Sequence changes in a minibinder against a Chryseobacterium YopX domain protein

Target, a YopX protein domain-containing protein: MKKSDQSLYNICIASIKRKTIKPYDFKWAQFYDSDSNPKLLFQNFPIDFEKEELIICSVIIDSDNYSILTTRKLVTNNKGNIEFGNLINAKNKWYGEFKSKTDQYALGEVELVTGERLPYFIETDKASMIMIYGINTLIDITKEP

Starting binder, 88 residues: MSEVIEEEVEELKINGDEEEAKRELAKLKRLLLNFLEGKPIELEEEENKVEVTVFEKEDGKPVKRIYTLELKAQPDGSYVIRIRLKTQ

A model of the two together, with the target as the first chain:
Amino acid sequence: MKKSDQSLYNICIASIKRKTIKPYDFKWAQFYDSDSNPKLLFQNFPIDFEKEELIICSVIIDSDNYSILTTRKLVTNNKGNIEFGNLINAKNKWYGEFKSKTDQYALGEVELVTGERLPYFIETDKASMIMIYGINTLIDITKEP
Amino acid sequence: MSEVIEEEVEELKINGDEEEAKRELAKLKRLLLNFLEGKPIELEEEENKVEVTVFEKEDGKPVKRIYTLELKAQPDGSYVIRIRLKTQ
């Protein structure tokens, strides 16, 4: 039985909050913890989101450099090049210099079931677990035989 | 008179007190400003309201997009943030 988007969202947000120290006022990273999702703010992104799809977390540096995790996919725009894919049976093994105190962001990488490698932005240090645990939790709870 | 206005509205229910609601408003403001980094904008800000006007072109014609984020207290003591996008 496949989990609903709401269930996936709730589990991922809870995981992020357990690993992230308050206050949640980071430069680029956010997770979306309200009773509804701010989809209107994302409608000008060149990415379609389905009605039931919920936005879990994001790192948004500017319009050409961002990563967005939803209940259905990971999207990265890196220097204007957009890549995306679902995380079913993906592997998240590369986190980059995510604890850096000098570099403000790092690039992690997931390996999709297709073998393709999808980079994602990580805001370093205190914010780093937002994207890392968002992705890892979603992979874990959506794993298929 | 300019009458062609596209308008969309969304409300987000905020879990928590006024301080948490104000932090959520600030987070949404930061999300929007990060995405708009480097674009021509005008920002107007009040205690519980943020308005960002973005100046763009579509098919060579000027287009204005106005994002309004407004924190509203509800009669039951809860809070919402109203997000409005107007395209002119």
């Amino acid at each position: 039985m496949k989990k609903s988007d709401q269930s996936l969202y709730n589990i991922c947000i809870a995981s992020i909050k357990r690993k992230t120290i308050k206050p949640y006022d980071f430069k680029w990273a956010q997770f979306y913890d309200s009773d509804s999702n701010p989809k209107l703010l994302f409608q000008n992104f060149p990415i379609d989101f389905e009605k039931e799809e919920l936005i879990i977390c994001s790192v948004i540096i500017d319009s050409d450099n961002y990563s967005i995790l939803t209940t259905r996919k990971l999207v990265t725009n890196n220097k204007g090049n957009i890549e995306f894919g679902n995380l079913i049976n993906a592997k998240n093994k590369w986190y980059g210099e995510f604890k850096s105190k000098t570099d403000q962001y790092a690039l992690g990488e997931v390996e999709l079931v297709t073998g393709e490698r999808l980079p994602y932005f990580i805001e370093t240090d205190k914010a780093s677990m937002i994207m890392i645990y968002g992705i890892n939790t979603l992979i874990d709870i959506t794993k298929e035989p | 008179m300019s009458e062609v206005i596209e308008e969309e509205v969304e409300e987000l229910k905020i879990n928590g007190d006024e301080e948490e609601a104000k932090r959520e408003l600030a987070k949404l403001k930061r999300l929007l400003l990060n995405f708009l980094e480097g674009k021509p904008i005008e920002l107007e800000e009040e205690e519980n309201k943020v308005e960002v006007t973005v100046f763009e072109k579509e098919d060579g014609k000027p287009v204005k997009r106005i994002y309004t984020l407004e924190l509203k207290a509800q009669p039951d003591g809860s809070y919402v943030i109203r997000i409005r996008l107007k395209t002119q």

The site comprised the target's D33–P38 loop, a short helix carrying L40, L41 and F42, and neighboring strands bearing Q30, Y32 and I60. The binder's first strand ran beside the loop and L40, while its first helix lay across L41, F42 and I60. Nothing here was made or tested; all structures and binding effects were computed.

1. The first round combined K27->V and L31->V in the binder's helix. The lysine had hydrogen-bonded to target Q30 and F31; the leucine had touched target Y32, L41, F42 and I60. The variant was predicted to bind better and became the current lead. Both valines contacted target Q30 and Y32, and V31 still reached F42 and I60. Compact nonpolar groups may have seated the helix better, though neither substitution was tried alone.

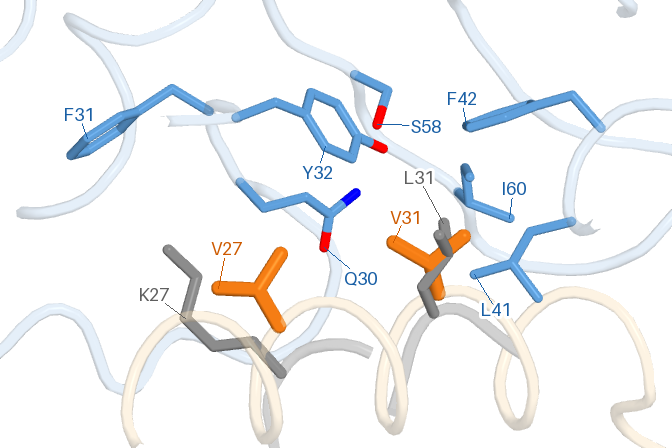
K27->V and L31->V near target Q30, Y32, F42 and I60, with old side chains gray, new ones orange and target residues blue. Each close-up shows one of several predicted models, with close polar atoms joined by dashes; the text counts only contacts that most of the models share.

2. Next came E10->Q in the first strand and E24->H in the helix. E10 had hydrogen-bonded to the backbone of target K39 and L40, and E24 to that of target D33. Against the current lead, predicted binding was stronger, and both substitutions were carried forward. Q10 added a bond to target N37's backbone, while H24 bonded to target D33 and touched S34. Glutamine can donate hydrogen bonds as well as accept them, and removing a negative charge beside D33 may also have helped.

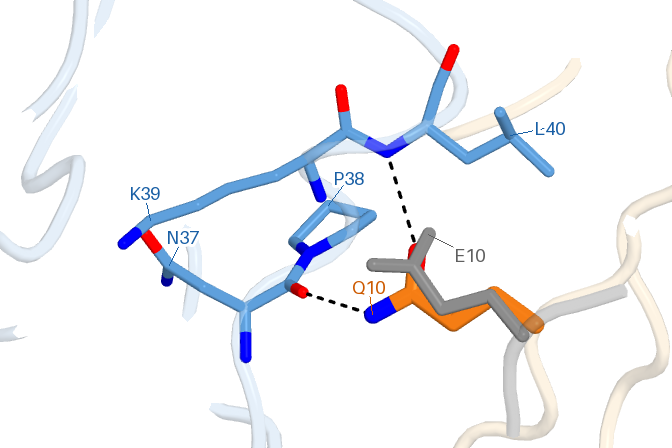
E10->Q beside target N37, P38, K39 and L40.

3. Q10->H altered that backbone-binding glutamine, and F35->V replaced a helix residue resting on target N44, F45 and S63. With these present, modelled binding appeared greatly diminished. H10 kept only the bond to target N37; V35 shifted toward target F42 and I60, losing a backbone bond with S63. Either loss could have been responsible.

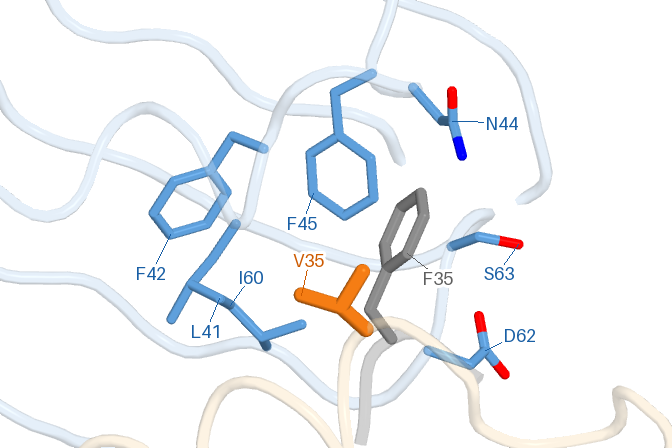
F35->V among target F42, N44, F45, I60 and S63.

4. N34->F changed a helix residue bonded to the backbone of target K27 and I60, and I83->T a fifth-strand residue touching target P38 and L40. Benchmarked against the current lead, the variant ranked far lower for predicted binding. No reliable placement emerged, so its contacts were unknown. Phenylalanine could not supply asparagine's side-chain hydrogen bonds, and threonine offered less nonpolar surface.

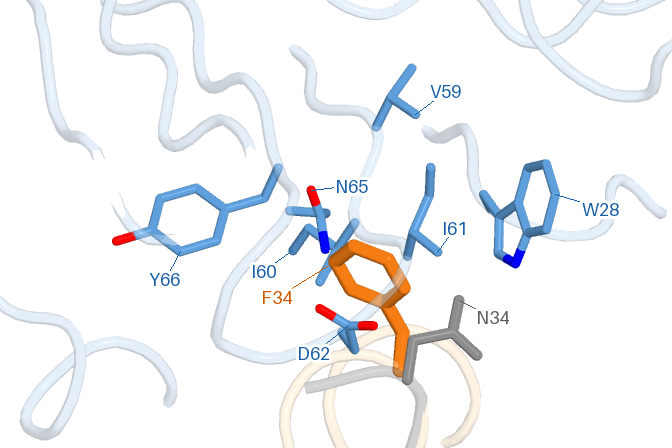
N34->F near target W28, I60 and D62, with the variant overlaid on the earlier design's pose.

5. E20->A removed a helix charge near the like-charged target D33, while Y67->A removed a fourth-strand hydrogen bond to target N44. The variant's computed affinity came out behind the current lead's. Neither alanine held a steady contact, and binder R23 lost its salt bridge to target D33. These losses perhaps outweighed any relief of repulsion.

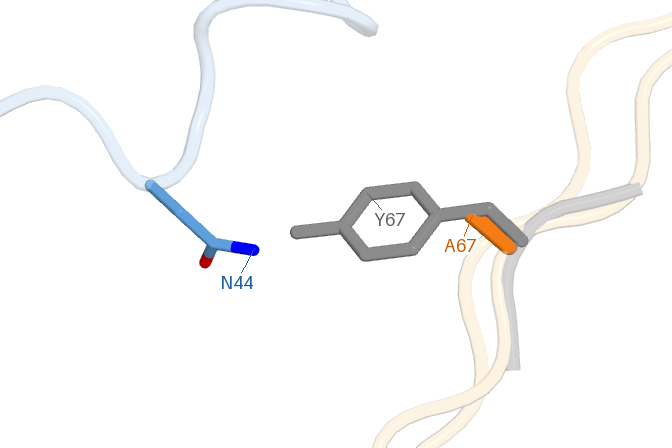
Y67->A opposite target N44.

6. Q10->E restored the starting glutamate at the target's N37–L40 backbone, and V31->F enlarged a residue nestled among target Q30, Y32, L41, F42 and I60. This variant was expected to bind much worse. E10 lacked the bond to target N37, and F31 exchanged target Q30 and Y32 for F45. Binder R30 also lost two backbone bonds, suggesting that the ring displaced the helix.

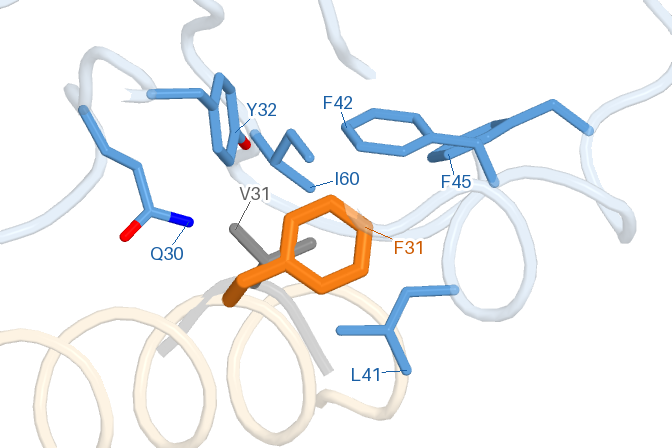
V31->F among target Q30, Y32, L41, F42, F45 and I60.

7. Q10->E was then paired with N34->S, changing two amides that bonded to target backbone, around N37–L40 and at K27 and I60 respectively. Predicted binding was far weaker than the current lead's. E10 again missed target N37, and S34 only grazed target I60 and S63. Serine was probably too short to bridge the two backbone sites.

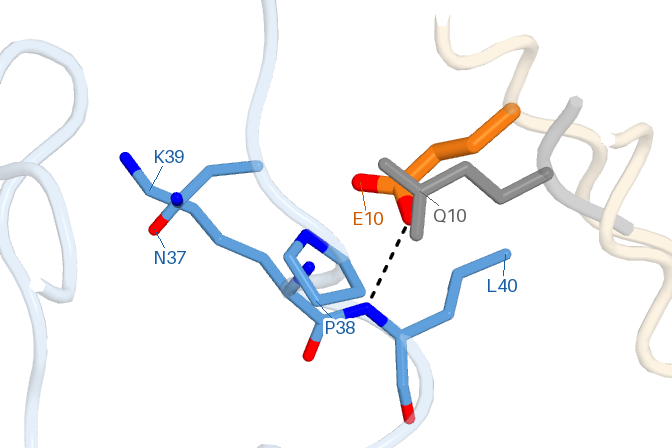
Q10->E beside target N37, P38, K39 and L40.

8. V9->Y changed a strand residue that brushed target L40. R23->Y replaced a helix arginine that touched target Y24 and paired with D33, near the positive K17. With both present, computed binding appeared diminished. Y9 gained nothing, and Y23 kept only the contact with target Y24. The salt bridge may have been worth more than the repulsion cost.

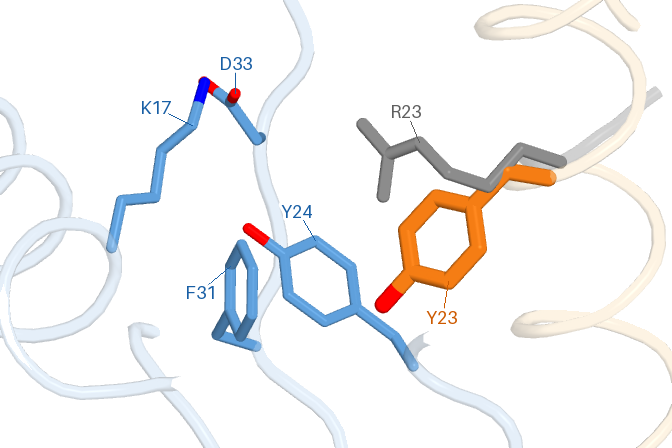
R23->Y near target K17, Y24 and D33.

9. Q10->S shortened the glutamine bonded to the target's N37–L40 backbone, and L85->P changed a fifth-strand residue skimming target L40, Q43 and N44. The variant ranked far below the current lead for predicted binding, and its position on the target was uncertain. Serine may have lacked reach, while proline, having no backbone NH, may have disrupted the binder's sheet.

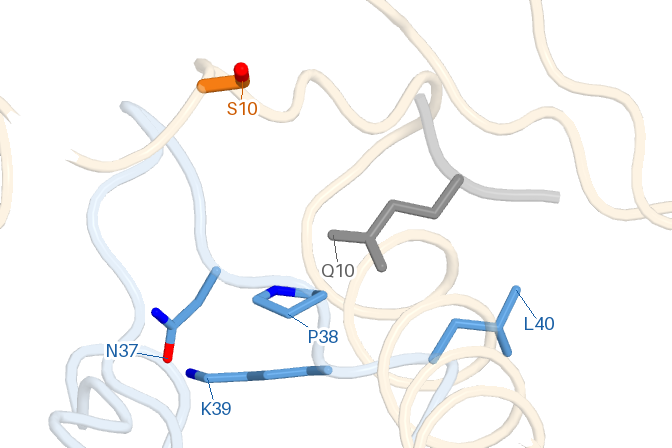
Q10->S near target N37 to L40, with the variant overlaid on the earlier design's pose.

10. L12->K replaced a first-strand leucine lying against target S36 and P38, and L85->M revisited the marginal contact near target L40, Q43 and N44. Modelled affinity came out far behind the current lead's. K12 hardly reached target D35 and N37, and M85 only brushed L40. Binder Q10 lost two backbone bonds, so losing leucine's packing may have loosened the strand.

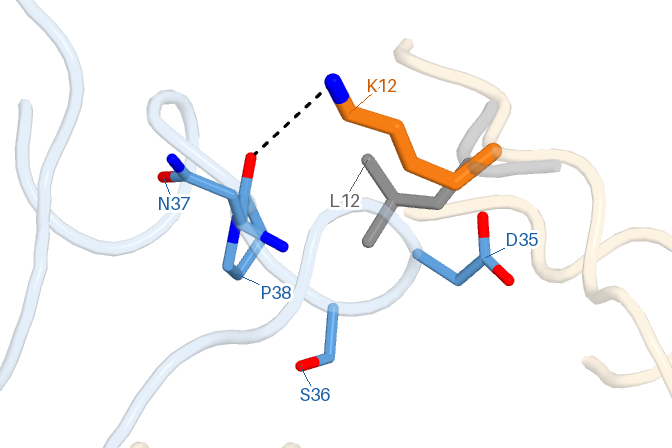
L12->K beside target D35, S36, N37 and P38.

11. E8->I and V9->L changed adjacent strand residues. E8 had touched target L40 and hydrogen-bonded to Q43, whereas V9 had scarcely met L40. The prediction was for much worse binding. I8 kept the packing but could not bond to target Q43, L9 stayed peripheral, and binder Q10 lost its bond to target K39. The strand apparently needed polar anchoring here.

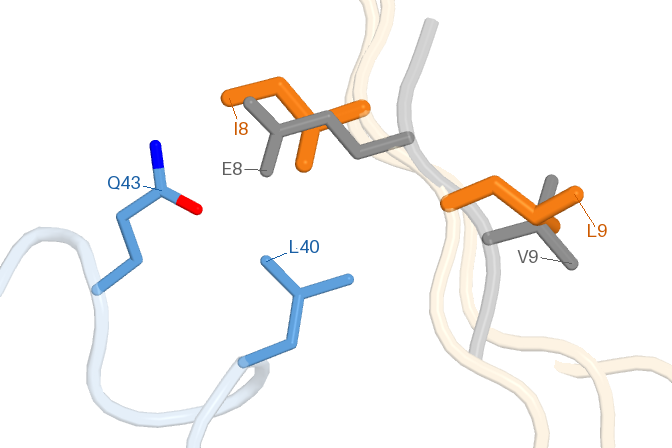
E8->I and V9->L near target L40 and Q43.

12. N34->S again shortened the bridge between target K27 and I60, now with I83->V trimming a contact with target P38 and L40. Against the current lead, computed binding was far weaker. S34 made only glancing contacts, and V83 traded target P38 for L41. The missing backbone bonds, also absent in round 7, were a plausible cause.

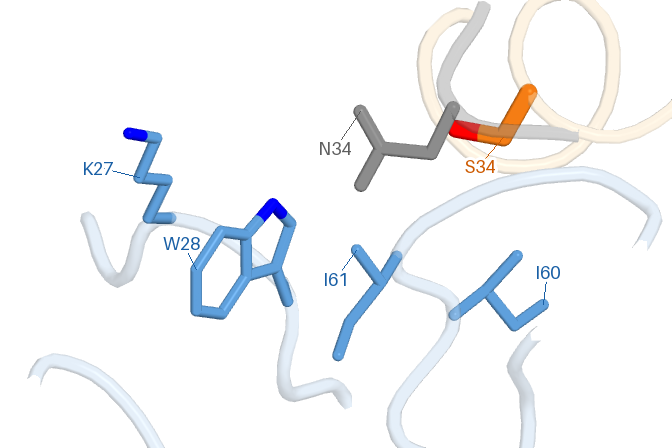
N34->S near target K27, W28, I60 and I61.

13. L32->I changed a helix residue touching target L41, and N34->L replaced the amide bonded to target K27 and I60. With these substitutions, predicted binding appeared sharply diminished. I32 retained its contact, while L34 rested on target I60 and D62 without hydrogen bonds. Leucine is close to asparagine in size, suggesting that filling the space was insufficient.

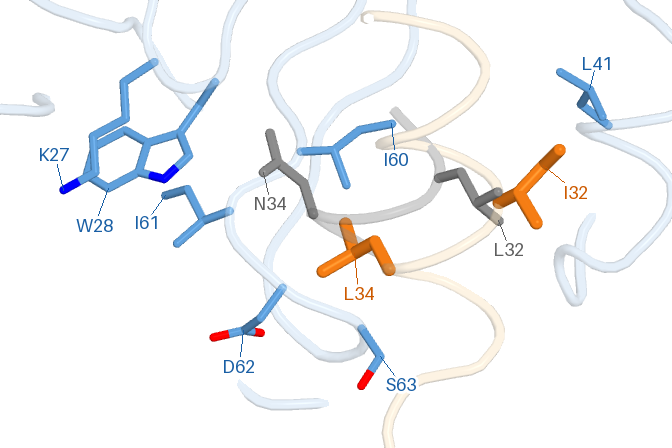
L32->I and N34->L near target K27, L41, I60 and D62.

14. V31->A shrank the valine surrounded by target Q30, Y32, L41, F42 and I60, and L69->P changed a fourth-strand residue grazing target L41. The variant ranked below the current lead for modelled binding. A31 reached only target Q30, and P69 held no steady contact. An underfilled hydrophobic patch, a disturbed strand or both could have explained this.

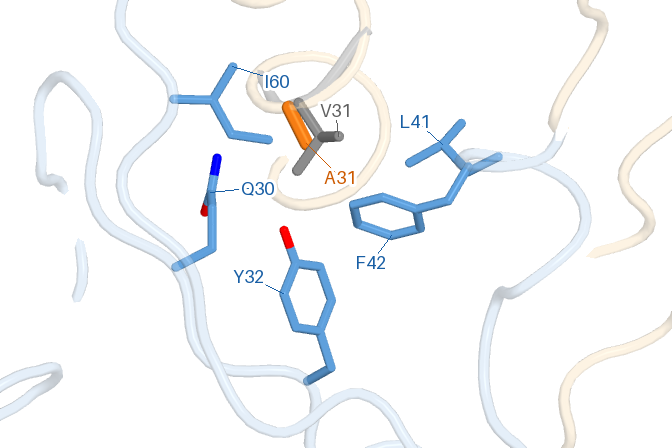
V31->A facing target Q30, Y32, L41, F42 and I60.

15. F35->Y added a hydroxyl to the ring against target N44, F45 and S63, while K39->E reversed a binder loop charge that scarcely met target S63. Predicted affinity came out about even, and the current lead stayed. Y35 kept the backbone bond with target S63, bonded to N44's backbone and reached I60 and Y66; E39 remained marginal. The extra contacts brought no evident benefit.

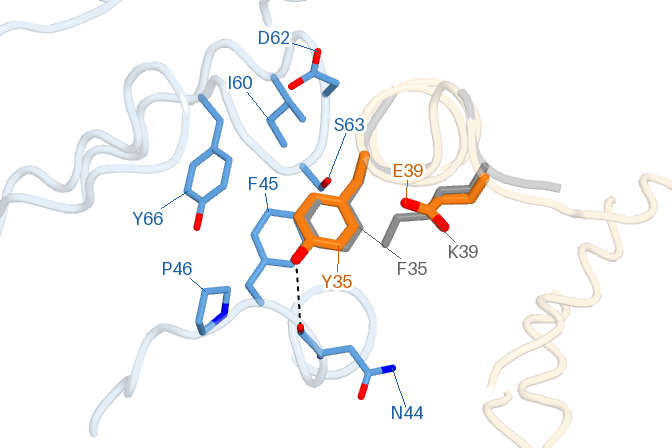
F35->Y and K39->E near target N44, F45, I60, S63 and Y66.

16. L28->M changed a helix residue touching target P38 and L41, alongside L85->M at the fringe near target L40, Q43 and N44. The variant was expected to bind about the same and was not kept. M28 retained only target L41, and M85 settled against Q43. This tolerance suggested that L12->K was the more damaging change in round 10.

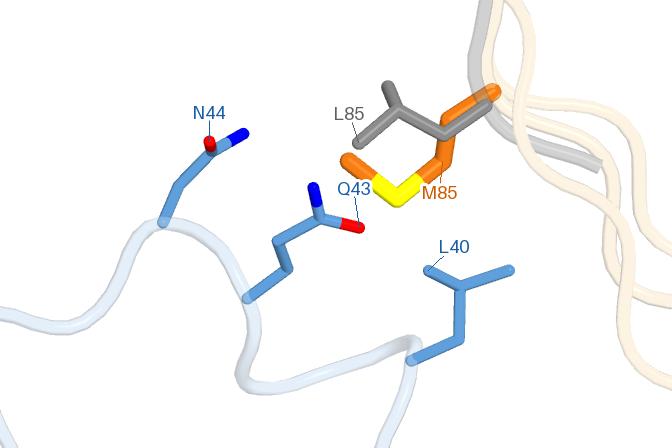
L85->M near target L40, Q43 and N44.

The best design came from round 2, carried E10->Q, E24->H, K27->V and L31->V, and was predicted to bind far better than the start, with a confidently modelled interface.

Final binder: MSEVIEEEVQELKINGDEEEAKRHLAVLKRVLLNFLEGKPIELEEEENKVEVTVFEKEDGKPVKRIYTLELKAQPDGSYVIRIRLKTQ

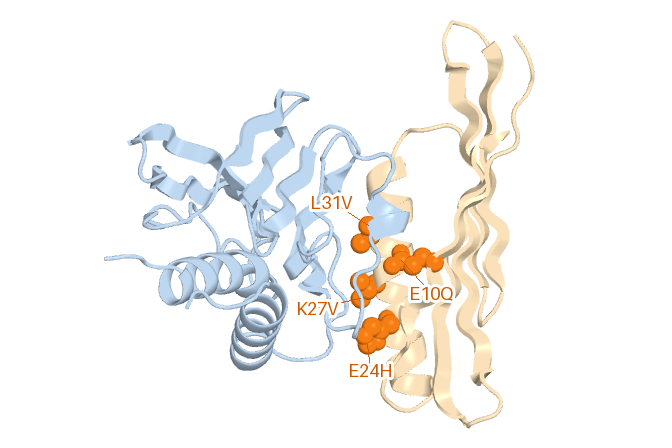
The final complex, with the target pale blue, the binder pale orange and side chains differing from the start as orange spheres.

Substitutions always came in pairs, so preferences at single positions remained inferences. The predictions favored amides that could reach the target's exposed backbone: binder Q10 at target N37, K39 and L40, and binder N34 at target K27 and I60. They favored valines at binder 27 and 31, beside target Q30 and the hydrophobic patch respectively, an aromatic ring at 35 against target F45, and nonpolar residues at 12, 28 and 83 around target P38. At the edges, they favored binder R23 and H24 facing target D33, binder E8 bonding to target Q43, and binder Y67 bonding to target N44. They argued against replacing either amide, using phenylalanine or alanine at 31, placing lysine at 12, or putting proline into the strands.